The target is the flagellar assembly factor FliW from Bacillales: MNIETKYQGTINIHTENILTFSQGIPAFEDEKQFILLPFDEGTPFFVLQSIKSVNVAFIMMNPFEVVPNYEVKLPDATIEQLEIEKQEDVATFVVLTVKDPFEETTANLQGPIIINANKKKGKQLLLSDTDYQTKHQIFKQAAVTAKEGK

The starting design is a 92-residue minibinder: GRMIMFEDVIKLLRKPFDKYPEKIGGDSEIGFLIVYYYLYKRTMRLLRKVNFEAEGNLTEEEKEEKVEEIAEEMLEYMIEQSGLTREELYAN

This is the structural model for those sequences.
């Protein structure tokens, strides 16, 4: 089928690749169907595009590119809801807020998008009991305290 | 001991870093993000190498010299990858 996309024009998609977000996404609860589009080979960037609404699209990235030890403990309810049977079913993304200037661009590390790639189901999970930030700056270099003395 | 930060380099390359995505057709939010990500990643690779080799022992004068060298190397990279001239990268 052909769909209109916010960033990639009109594309032809296979209906078997449509993802079901049974609860939508927070603030977009009526958007139940999305397609995951890689933007450019070799980058960690993706677009989660609504099937229904051309202007509803989320720029996302692989969080492990910016936080190598990024961890998500999936609640049992989420595992059941997404029909997750094994670890390889799970793909994890974080939504970006692109800023001007671009180096101020942030990722929501507290609200990952969890997708079961085999069952074609997804949700935005809201993490609790973590120090992850909703506005993590992905282009900032952390200050490194020099060790004094040799 | 001092380290060179991304912010030190971008001060010298602000105009090229802003112009490069625009000149190669990055006129969308995601296009600019992708181009900026590659520039950032390349710059950080150079910084890590220089900071590792210096072991945090740069003087202010040495830091200024290395920042200029990194900025020039990044400018050469942008020219090589794009086919743009130095004038084009600095033009309004």
């Amino acid at each position: 089928m052909n769909i209109e996309t916010k960033y990639q024009g009109t594309i032809n998609i296979h209906t078997e690749n449509i993802l079901t977000f049974s609860q939508g996404i927070p603030a977009f609860e009526d958007e139940k169907q999305f397609i995951l589009l890689p933007f450019d080979e070799g980058t960690p960037f993706f677009v989660l595009q609504s099937i229904k609404s051309v202007n509803v699209a989320f720029i996302m990235m692989n969080p492990f590119e910016v936080v190598p030890n990024y961890e998500v403990k999936l609640p049992d309810a989420t595992i059941e809801q997404l029909e997750i049977e094994k670890q390889e079913d799970v793909a994890t993304f974080v939504v970006l807020t692109v800023k001007d200037p671009f180096e101020e661009t942030t990722a929501n590390l507290q609200g990952p998008i969890i997708i079961n790639a085999n069952k074609k189901k997804g949700k935005q999970l809201l993490l609790s009991d973590t120090d992850y930030q909703t506005k993590h700056q992905i282009f900032k270099q952390a200050a490194v305290t020099a060790k004094e003395g040799k | 001991g001092r380290m060179i930060m991304f912010e030190d380099v971008i001060k010298l390359l602000r105009k090229p870093f802003d112009k490069y995505p625009e000149k190669i057709g990055g006129d969308s939010e995601i296009g600019f993000l992708i181009v900026y990500y590659y520039l950032y990643k390349r710059t950080m690779r150079l910084l890590r190498k220089v900071n590792f080799e210096a072991e945090g022992n740069l003087t202010e004068e040495e830091k200024e010299e290395k920042v200029e060298e990194i900025a020039e190397e990044m400018l050469e990279y942008m020219i090589e990858q794009s086919g743009l001239t130095r004038e084009e990268l600095y033009a309004n």

The binder's second helix lies across a largely hydrophobic site formed by FliW strand residues Phe45 and Ile59, loop residues Tyr7, Phe39, Val98 and Phe139, and helical Phe102. Its first helix and the preceding loop reach target Glu103 and Gln141. All structures and effects on binding described here come from computational prediction, not from laboratory measurement. Each step modifies the best design so far, called the parent.

## Step 1: Positions 33, 34 and 40

Binder Leu33 rests against target Phe45 and Phe139, Ile34 against Phe39 and Phe45, and Tyr40 against Phe139, whose backbone it hydrogen-bonds. If we introduce tyrosine, histidine and valine in their respective places, we see far looser predicted binding. No reliable pose emerges. The fit against the aromatic patch probably suffers, although no single substitution can be blamed.

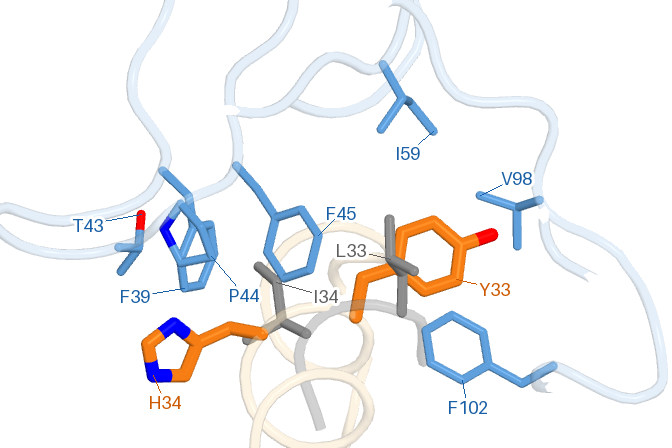
Tyrosine in place of Leu33 and histidine in place of Ile34 near target Phe39 and Phe45, with old side chains gray, new ones orange and target residues blue. Each close-up shows one of several predicted models, with close polar atoms joined by dashes; the discussion ignores those that don't recur across predictions.

## Step 2: Positions 14, 29 and 32

Serine replaces binder Arg14, which pairs with target Glu103; leucine replaces Glu29, which meets target Tyr7 and Val98; and arginine replaces Phe32, which touches target Phe102. Against the parent, this variant is predicted to roughly tie on binding. The salt bridge and the Tyr7 hydrogen bond disappear, but binder Leu29 and Phe17 join Arg32 against Phe102, perhaps compensating. The parent is retained.

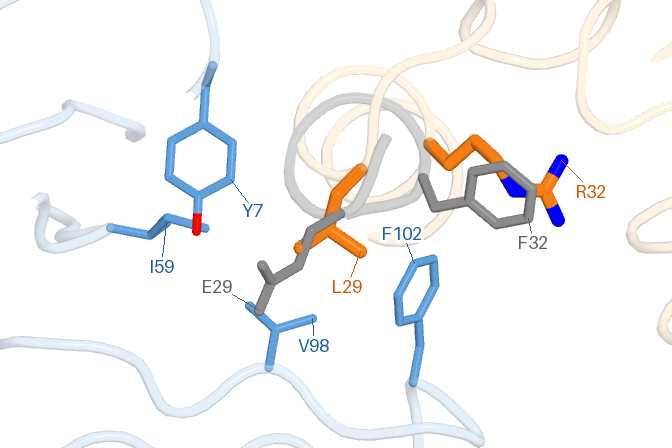
Leucine in place of Glu29 and arginine in place of Phe32, with target Tyr7, Val98 and Phe102.

## Step 3: Position 44

Glycine takes the place of binder Met44, which leans on target Gln141. The computed outcome is a greatly destabilized complex, with no dependable placement of the binder. Glycine removes the side chain and favors helices poorly, and either effect could be responsible.

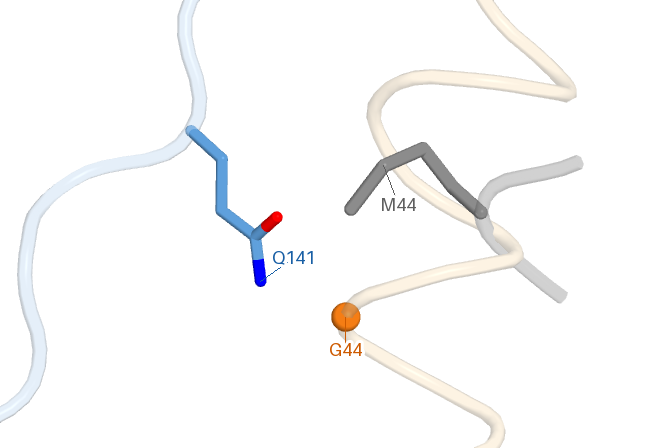
Glycine in place of Met44, overlaid on the parent's pose beside target Gln141.

## Step 4: Position 37

Binder Tyr37 contacts target Pro44 and Phe45 and hydrogen-bonds to Glu65. With glutamate in its place, we see looser predicted binding. The pose becomes uncertain, plausibly because the ring's packing is lost and a negative charge approaches Glu65.

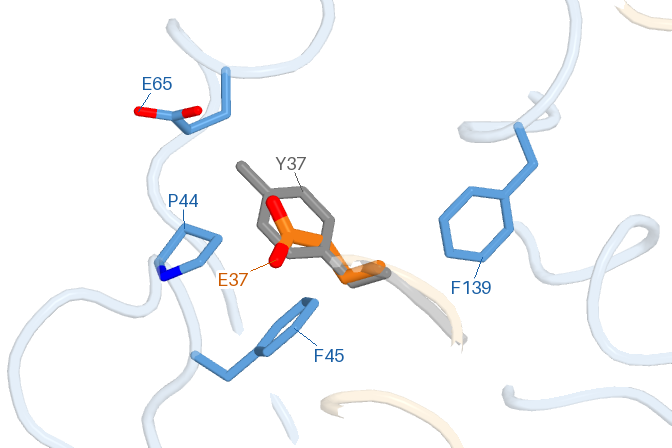
Glutamate in place of Tyr37, with target Pro44, Phe45 and Glu65.

## Step 5: Position 29

This step puts methionine in place of binder Glu29, which hydrogen-bonds to target Tyr7 and touches Val98. Against the parent, it loses on predicted binding. Met29 contacts target Phe102 instead, which apparently does not repay the loss of both earlier interactions.

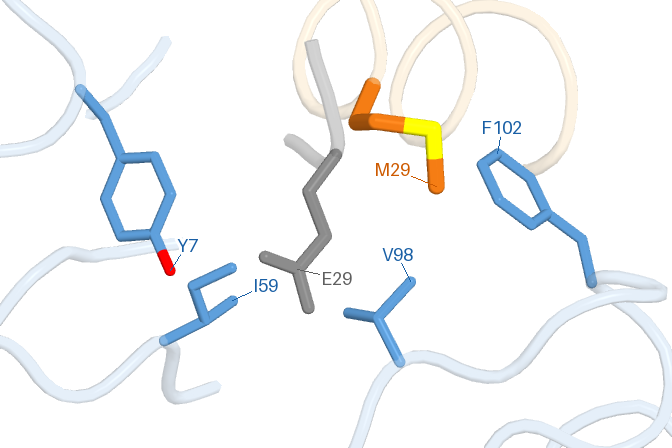
Methionine in place of Glu29, with target Tyr7, Val98 and Phe102.

## Step 6: Positions 30 and 37

Phenylalanine replaces binder Ile30, which sits among target Tyr7, Phe39 and Ile59, and glutamate again replaces Tyr37 beside target Pro44, Phe45 and Glu65. The modelled complex is strongly destabilized and has no trustworthy pose. The loss exceeds that with Glu37 alone, suggesting that a ring crowds position 30.

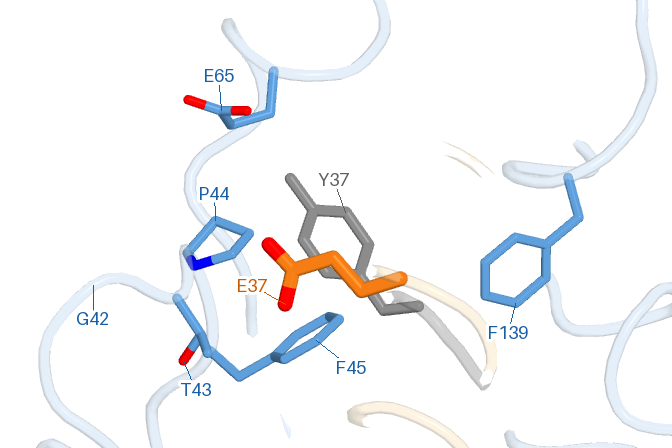
Glutamate in place of Tyr37, overlaid on the parent's pose near target Pro44, Phe45 and Glu65.

## Step 7: Positions 5 and 7

Binder Met5 lies against target Gln141, while binder Glu7 only grazes target Lys140. If we introduce valine and aspartate, respectively, predicted binding loosens. Neither holds a steady contact, and hydrogen bonds to target Tyr7 and Glu103 vanish elsewhere. The shorter side chains may fail to reach the target loop.

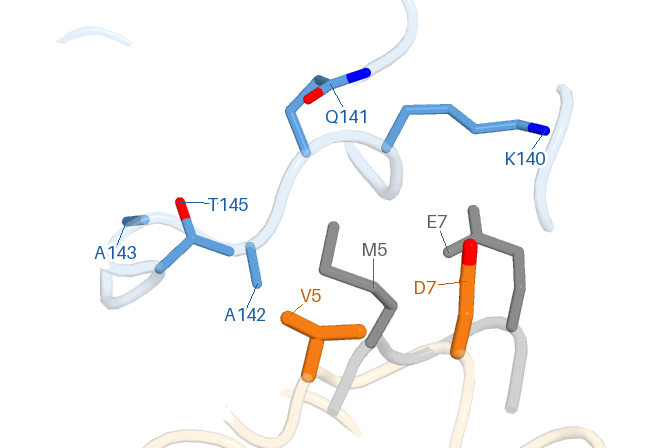
Valine in place of Met5 and aspartate in place of Glu7, with target Lys140 and Gln141.

## Step 8: Positions 10 and 33

Leucine replaces binder Ile10, which brushes target Glu103, and aspartate replaces Leu33, which contacts target Phe45 and Phe139. Against the parent, the pair is expected to lose heavily on binding. No convincing pose is found, and burying a carboxylate among aromatic rings is the likeliest cause.

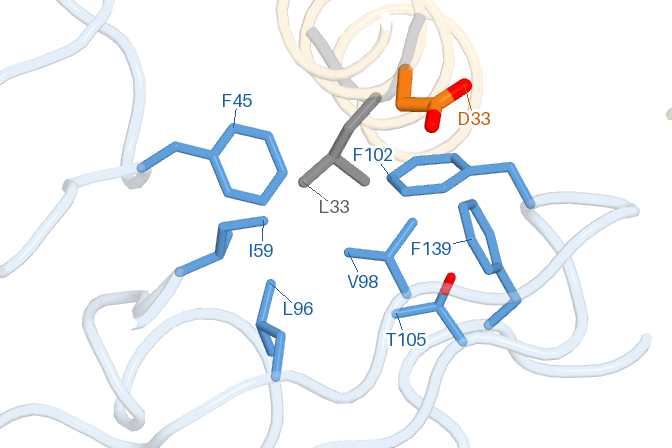
Aspartate in place of Leu33, with target Phe45, Phe102 and Phe139.

## Step 9: Positions 4 and 44

The binder receives serine in place of Ile4, which skims target Gln141, and tyrosine in place of Met44, which rests on it. The predicted outcome is a far less stable complex, without a well-defined pose. Taken with step 3, this suggests that methionine's size and flexibility suit position 44, although Ser4 may contribute to the loss.

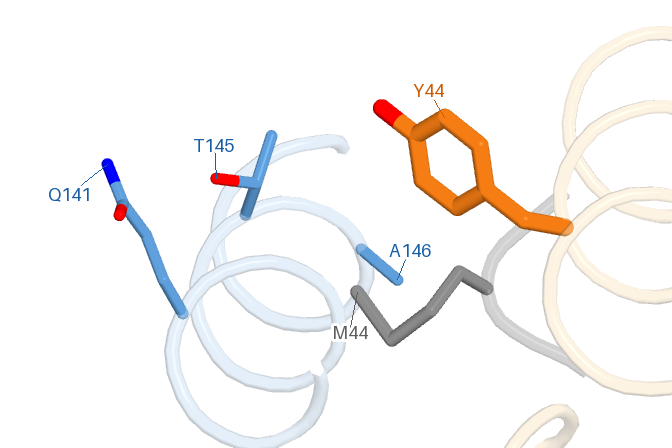
Tyrosine in place of Met44, with target Gln141, Thr145 and Ala146.

## Step 10: Position 38

Binder Tyr38 sits against target Thr43. If we introduce lysine in its place, we see much tighter predicted binding, and this variant becomes the parent. Lys38 forms a salt bridge with target Asp40, and binder Pro21 gains contact with target Phe102. Matching the loop's negative charge probably outweighs the hydrogen bonds lost to target Gln141 and Glu103.

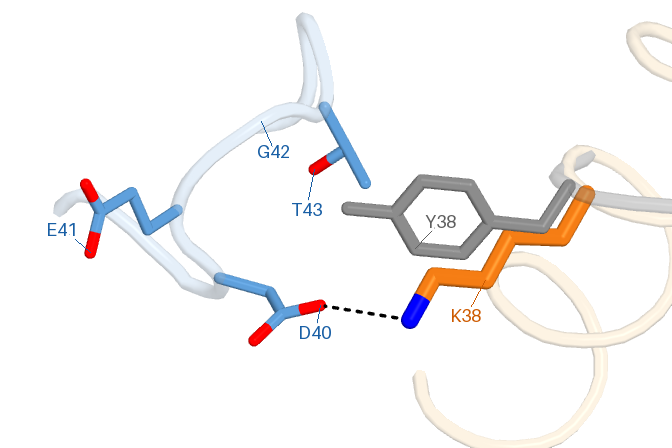
Lysine in place of Tyr38, with target Asp40, Glu41 and Thr43.

## Step 11: Positions 30, 32 and 52

Leucine replaces binder Ile30, amid target Tyr7, Phe39 and Ile59; glutamine replaces Phe32, on target Phe102; and glutamate replaces Phe52, which scarcely reaches target Ala146. Against the parent, the combination wins on predicted binding and is carried forward. Leu30 and Gln32 keep the same partners, Glu52 has no steady one, and binder Leu33 now also meets Phe102. Packing may improve, but no substitution can be credited individually.

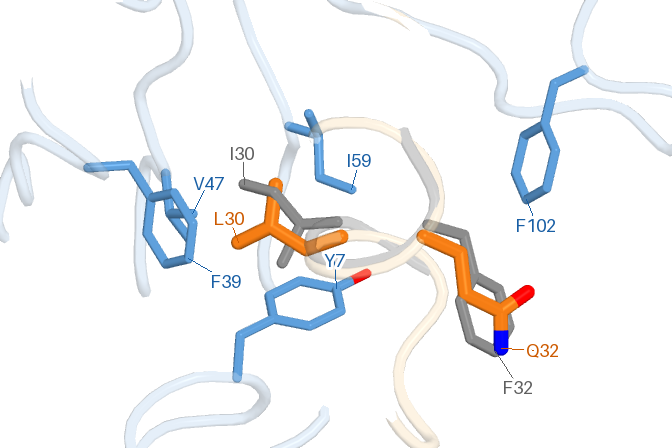
Leucine in place of Ile30 and glutamine in place of Phe32, with target Tyr7, Phe39, Ile59 and Phe102.

## Step 12: Positions 36 and 40

Lysine takes the place of binder Tyr36, which spans target Phe102, Glu103 and Phe139, and leucine that of Tyr40, also on Phe139. The computed outcome is a destabilized complex. The binder shifts, with Lys36 keeping only Phe102 and Leu40 taking up the former partners of Tyr36. The tyrosine rings may help hold the helix in position.

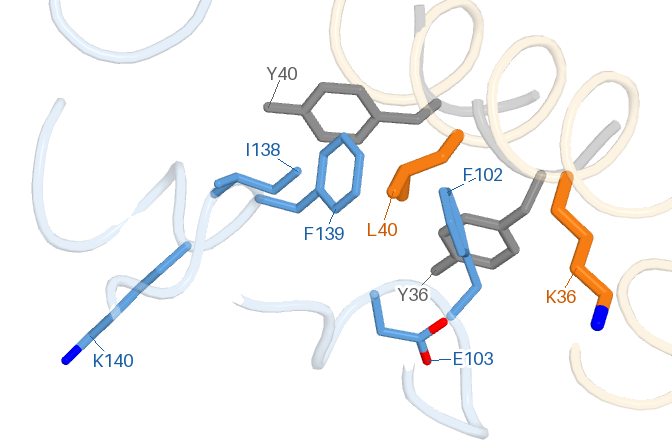
Lysine in place of Tyr36 and leucine in place of Tyr40, with target Phe102, Glu103 and Phe139.

## Step 13: Positions 6, 30 and 33

Binder Phe6 lightly touches target Phe139 and Gln141, while Leu30 and Leu33 cover the hydrophobic patch around target Phe39 and Phe45. With leucine, threonine and aspartate in their respective places, we see far looser predicted binding. The binder cannot be placed reliably, which, as in step 8, casts suspicion on the charge of Asp33.

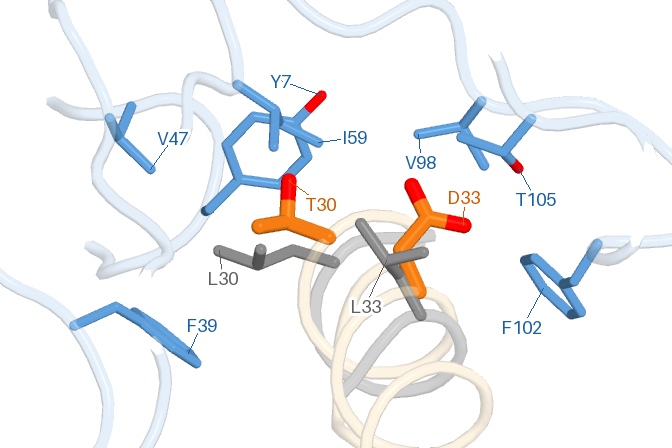
Threonine in place of Leu30 and aspartate in place of Leu33, overlaid on the parent's pose near target Tyr7, Phe39 and Phe102.

## Step 14: Positions 10 and 18

Leucine replaces binder Ile10 and lysine replaces Asp18, residues in marginal contact with target Glu103 and Pro101, respectively. The pair is predicted to win on binding and becomes the new parent. Leu10 settles against Glu103, and Lys18 forms a salt bridge with target Asp100. Closer packing, charge complementarity or both could explain the gain.

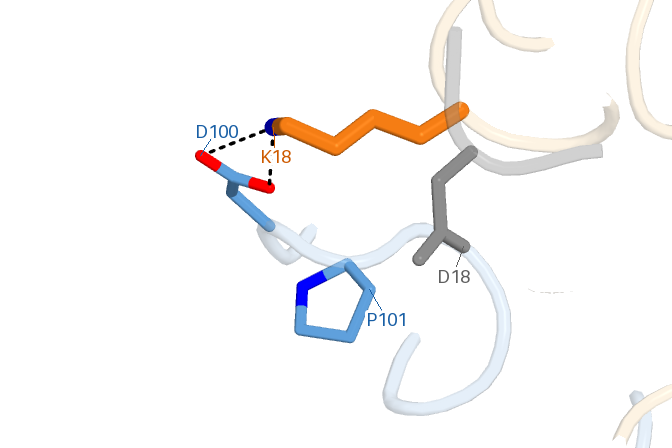
Lysine in place of Asp18, with target Asp100 and Pro101.

## Step 15: Positions 18 and 29

Asparagine replaces binder Lys18, the partner of target Asp100, and isoleucine replaces Glu29, which contacts target Tyr7, Ile59 and Val98. The predicted stability of the complex is essentially unchanged, and the parent stays. The salt bridge and the Tyr7 hydrogen bond are lost, while Ile29 lies against Tyr7, Val98 and Phe102. Either this packing compensates or those polar contacts contribute little.

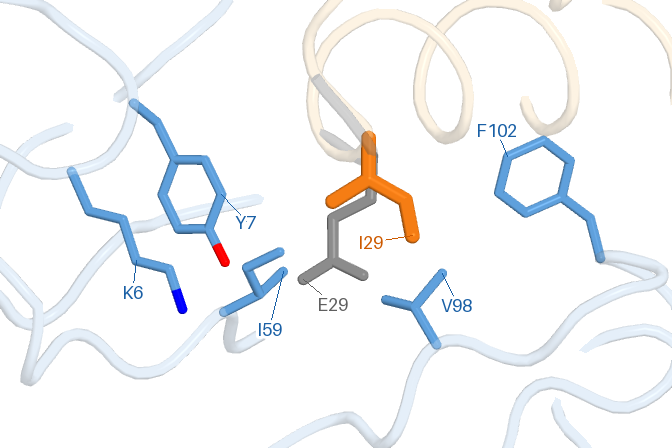
Isoleucine in place of Glu29, with target Tyr7, Val98 and Phe102.

## Step 16: Positions 6, 14 and 36

In the binder, Phe6 makes a backbone hydrogen bond to target Gln141, Arg14 pairs with target Glu103, and Tyr36 covers target Phe102, Glu103 and Phe139. If we introduce valine, serine and leucine, respectively, predicted binding loosens greatly. Leu36 keeps the same neighbors, but the hydrogen bond and salt bridge disappear, and binder Leu10 and Leu33 lose packing. Since Ser14 is tolerated in step 2, the missing rings may matter more.

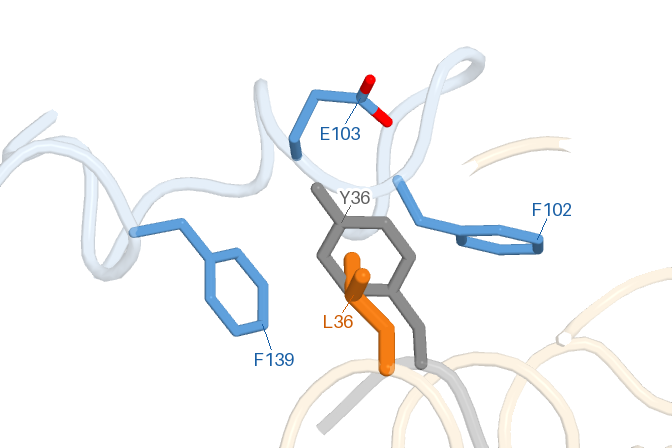
Leucine in place of Tyr36, with target Phe102, Glu103 and Phe139.

## Step 17: Positions 4, 14 and 40

Proline replaces binder Ile4, which grazes target Gln141; tyrosine replaces Arg14, paired with target Glu103; and valine replaces Tyr40, on target Phe139. Against the parent, this variant loses heavily on predicted binding. Val40 still meets Phe139, but the binder moves and the salt bridges to target Glu103 and Asp100 break. Every variant lacking Tyr40 fares worse, hinting that its ring matters, though none isolates it.

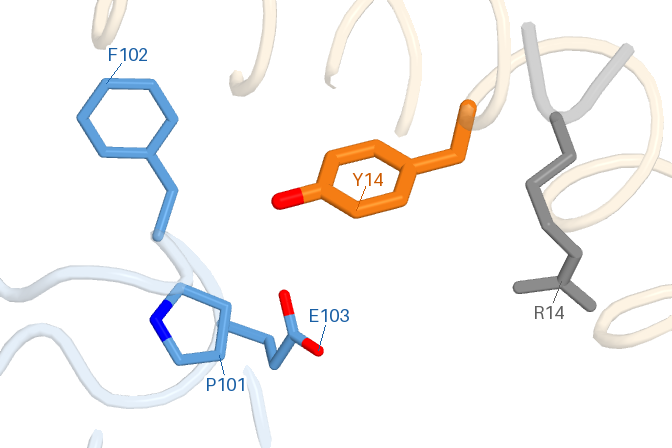
Tyrosine in place of Arg14, with the parent overlaid on the new pose near target Pro101, Phe102 and Glu103.

## The resulting design

The best design overall is that of step 14: GRMIMFEDVLKLLRKPFKKYPEKIGGDSELGQLIVYYKLYKRTMRLLRKVNEEAEGNLTEEEKEEKVEEIAEEMLEYMIEQSGLTREELYAN

It carries Leu10, Lys18, Leu30, Gln32, Lys38 and Glu52, and is predicted to bind far better than the starting design, through a confidently modelled interface.

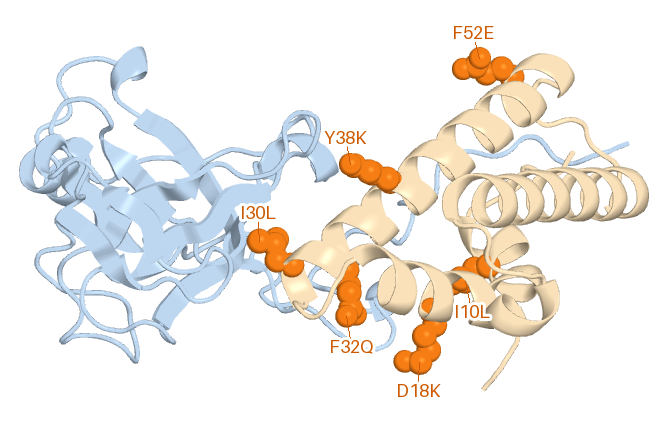
The final complex, with FliW pale blue, the binder pale orange and side chains that differ from the start as orange spheres.

The predictions favor a binder whose second helix presents a hydrophobic face to FliW, with aliphatic side chains at positions 30, 33 and 34, tyrosines at 36, 37 and 40, and methionine at 44. Around this face they favor positive charges opposite the target's acidic residues, most clearly Lys38 against Asp40. Support for binder Met5, Phe6, Leu10, Arg14 and Lys18 comes only from combined substitutions, as does that for much of the hydrophobic face.

Binder position 32 appears to accept long polar side chains, and position 29 tolerates leucine or isoleucine in combination, though not methionine alone. The predictions disfavor glutamate at 37 and glycine at 44 and, less directly, aspartate at 33, added aromatic bulk at 30, 33 or 44, and removal of the rings at 36 and 40.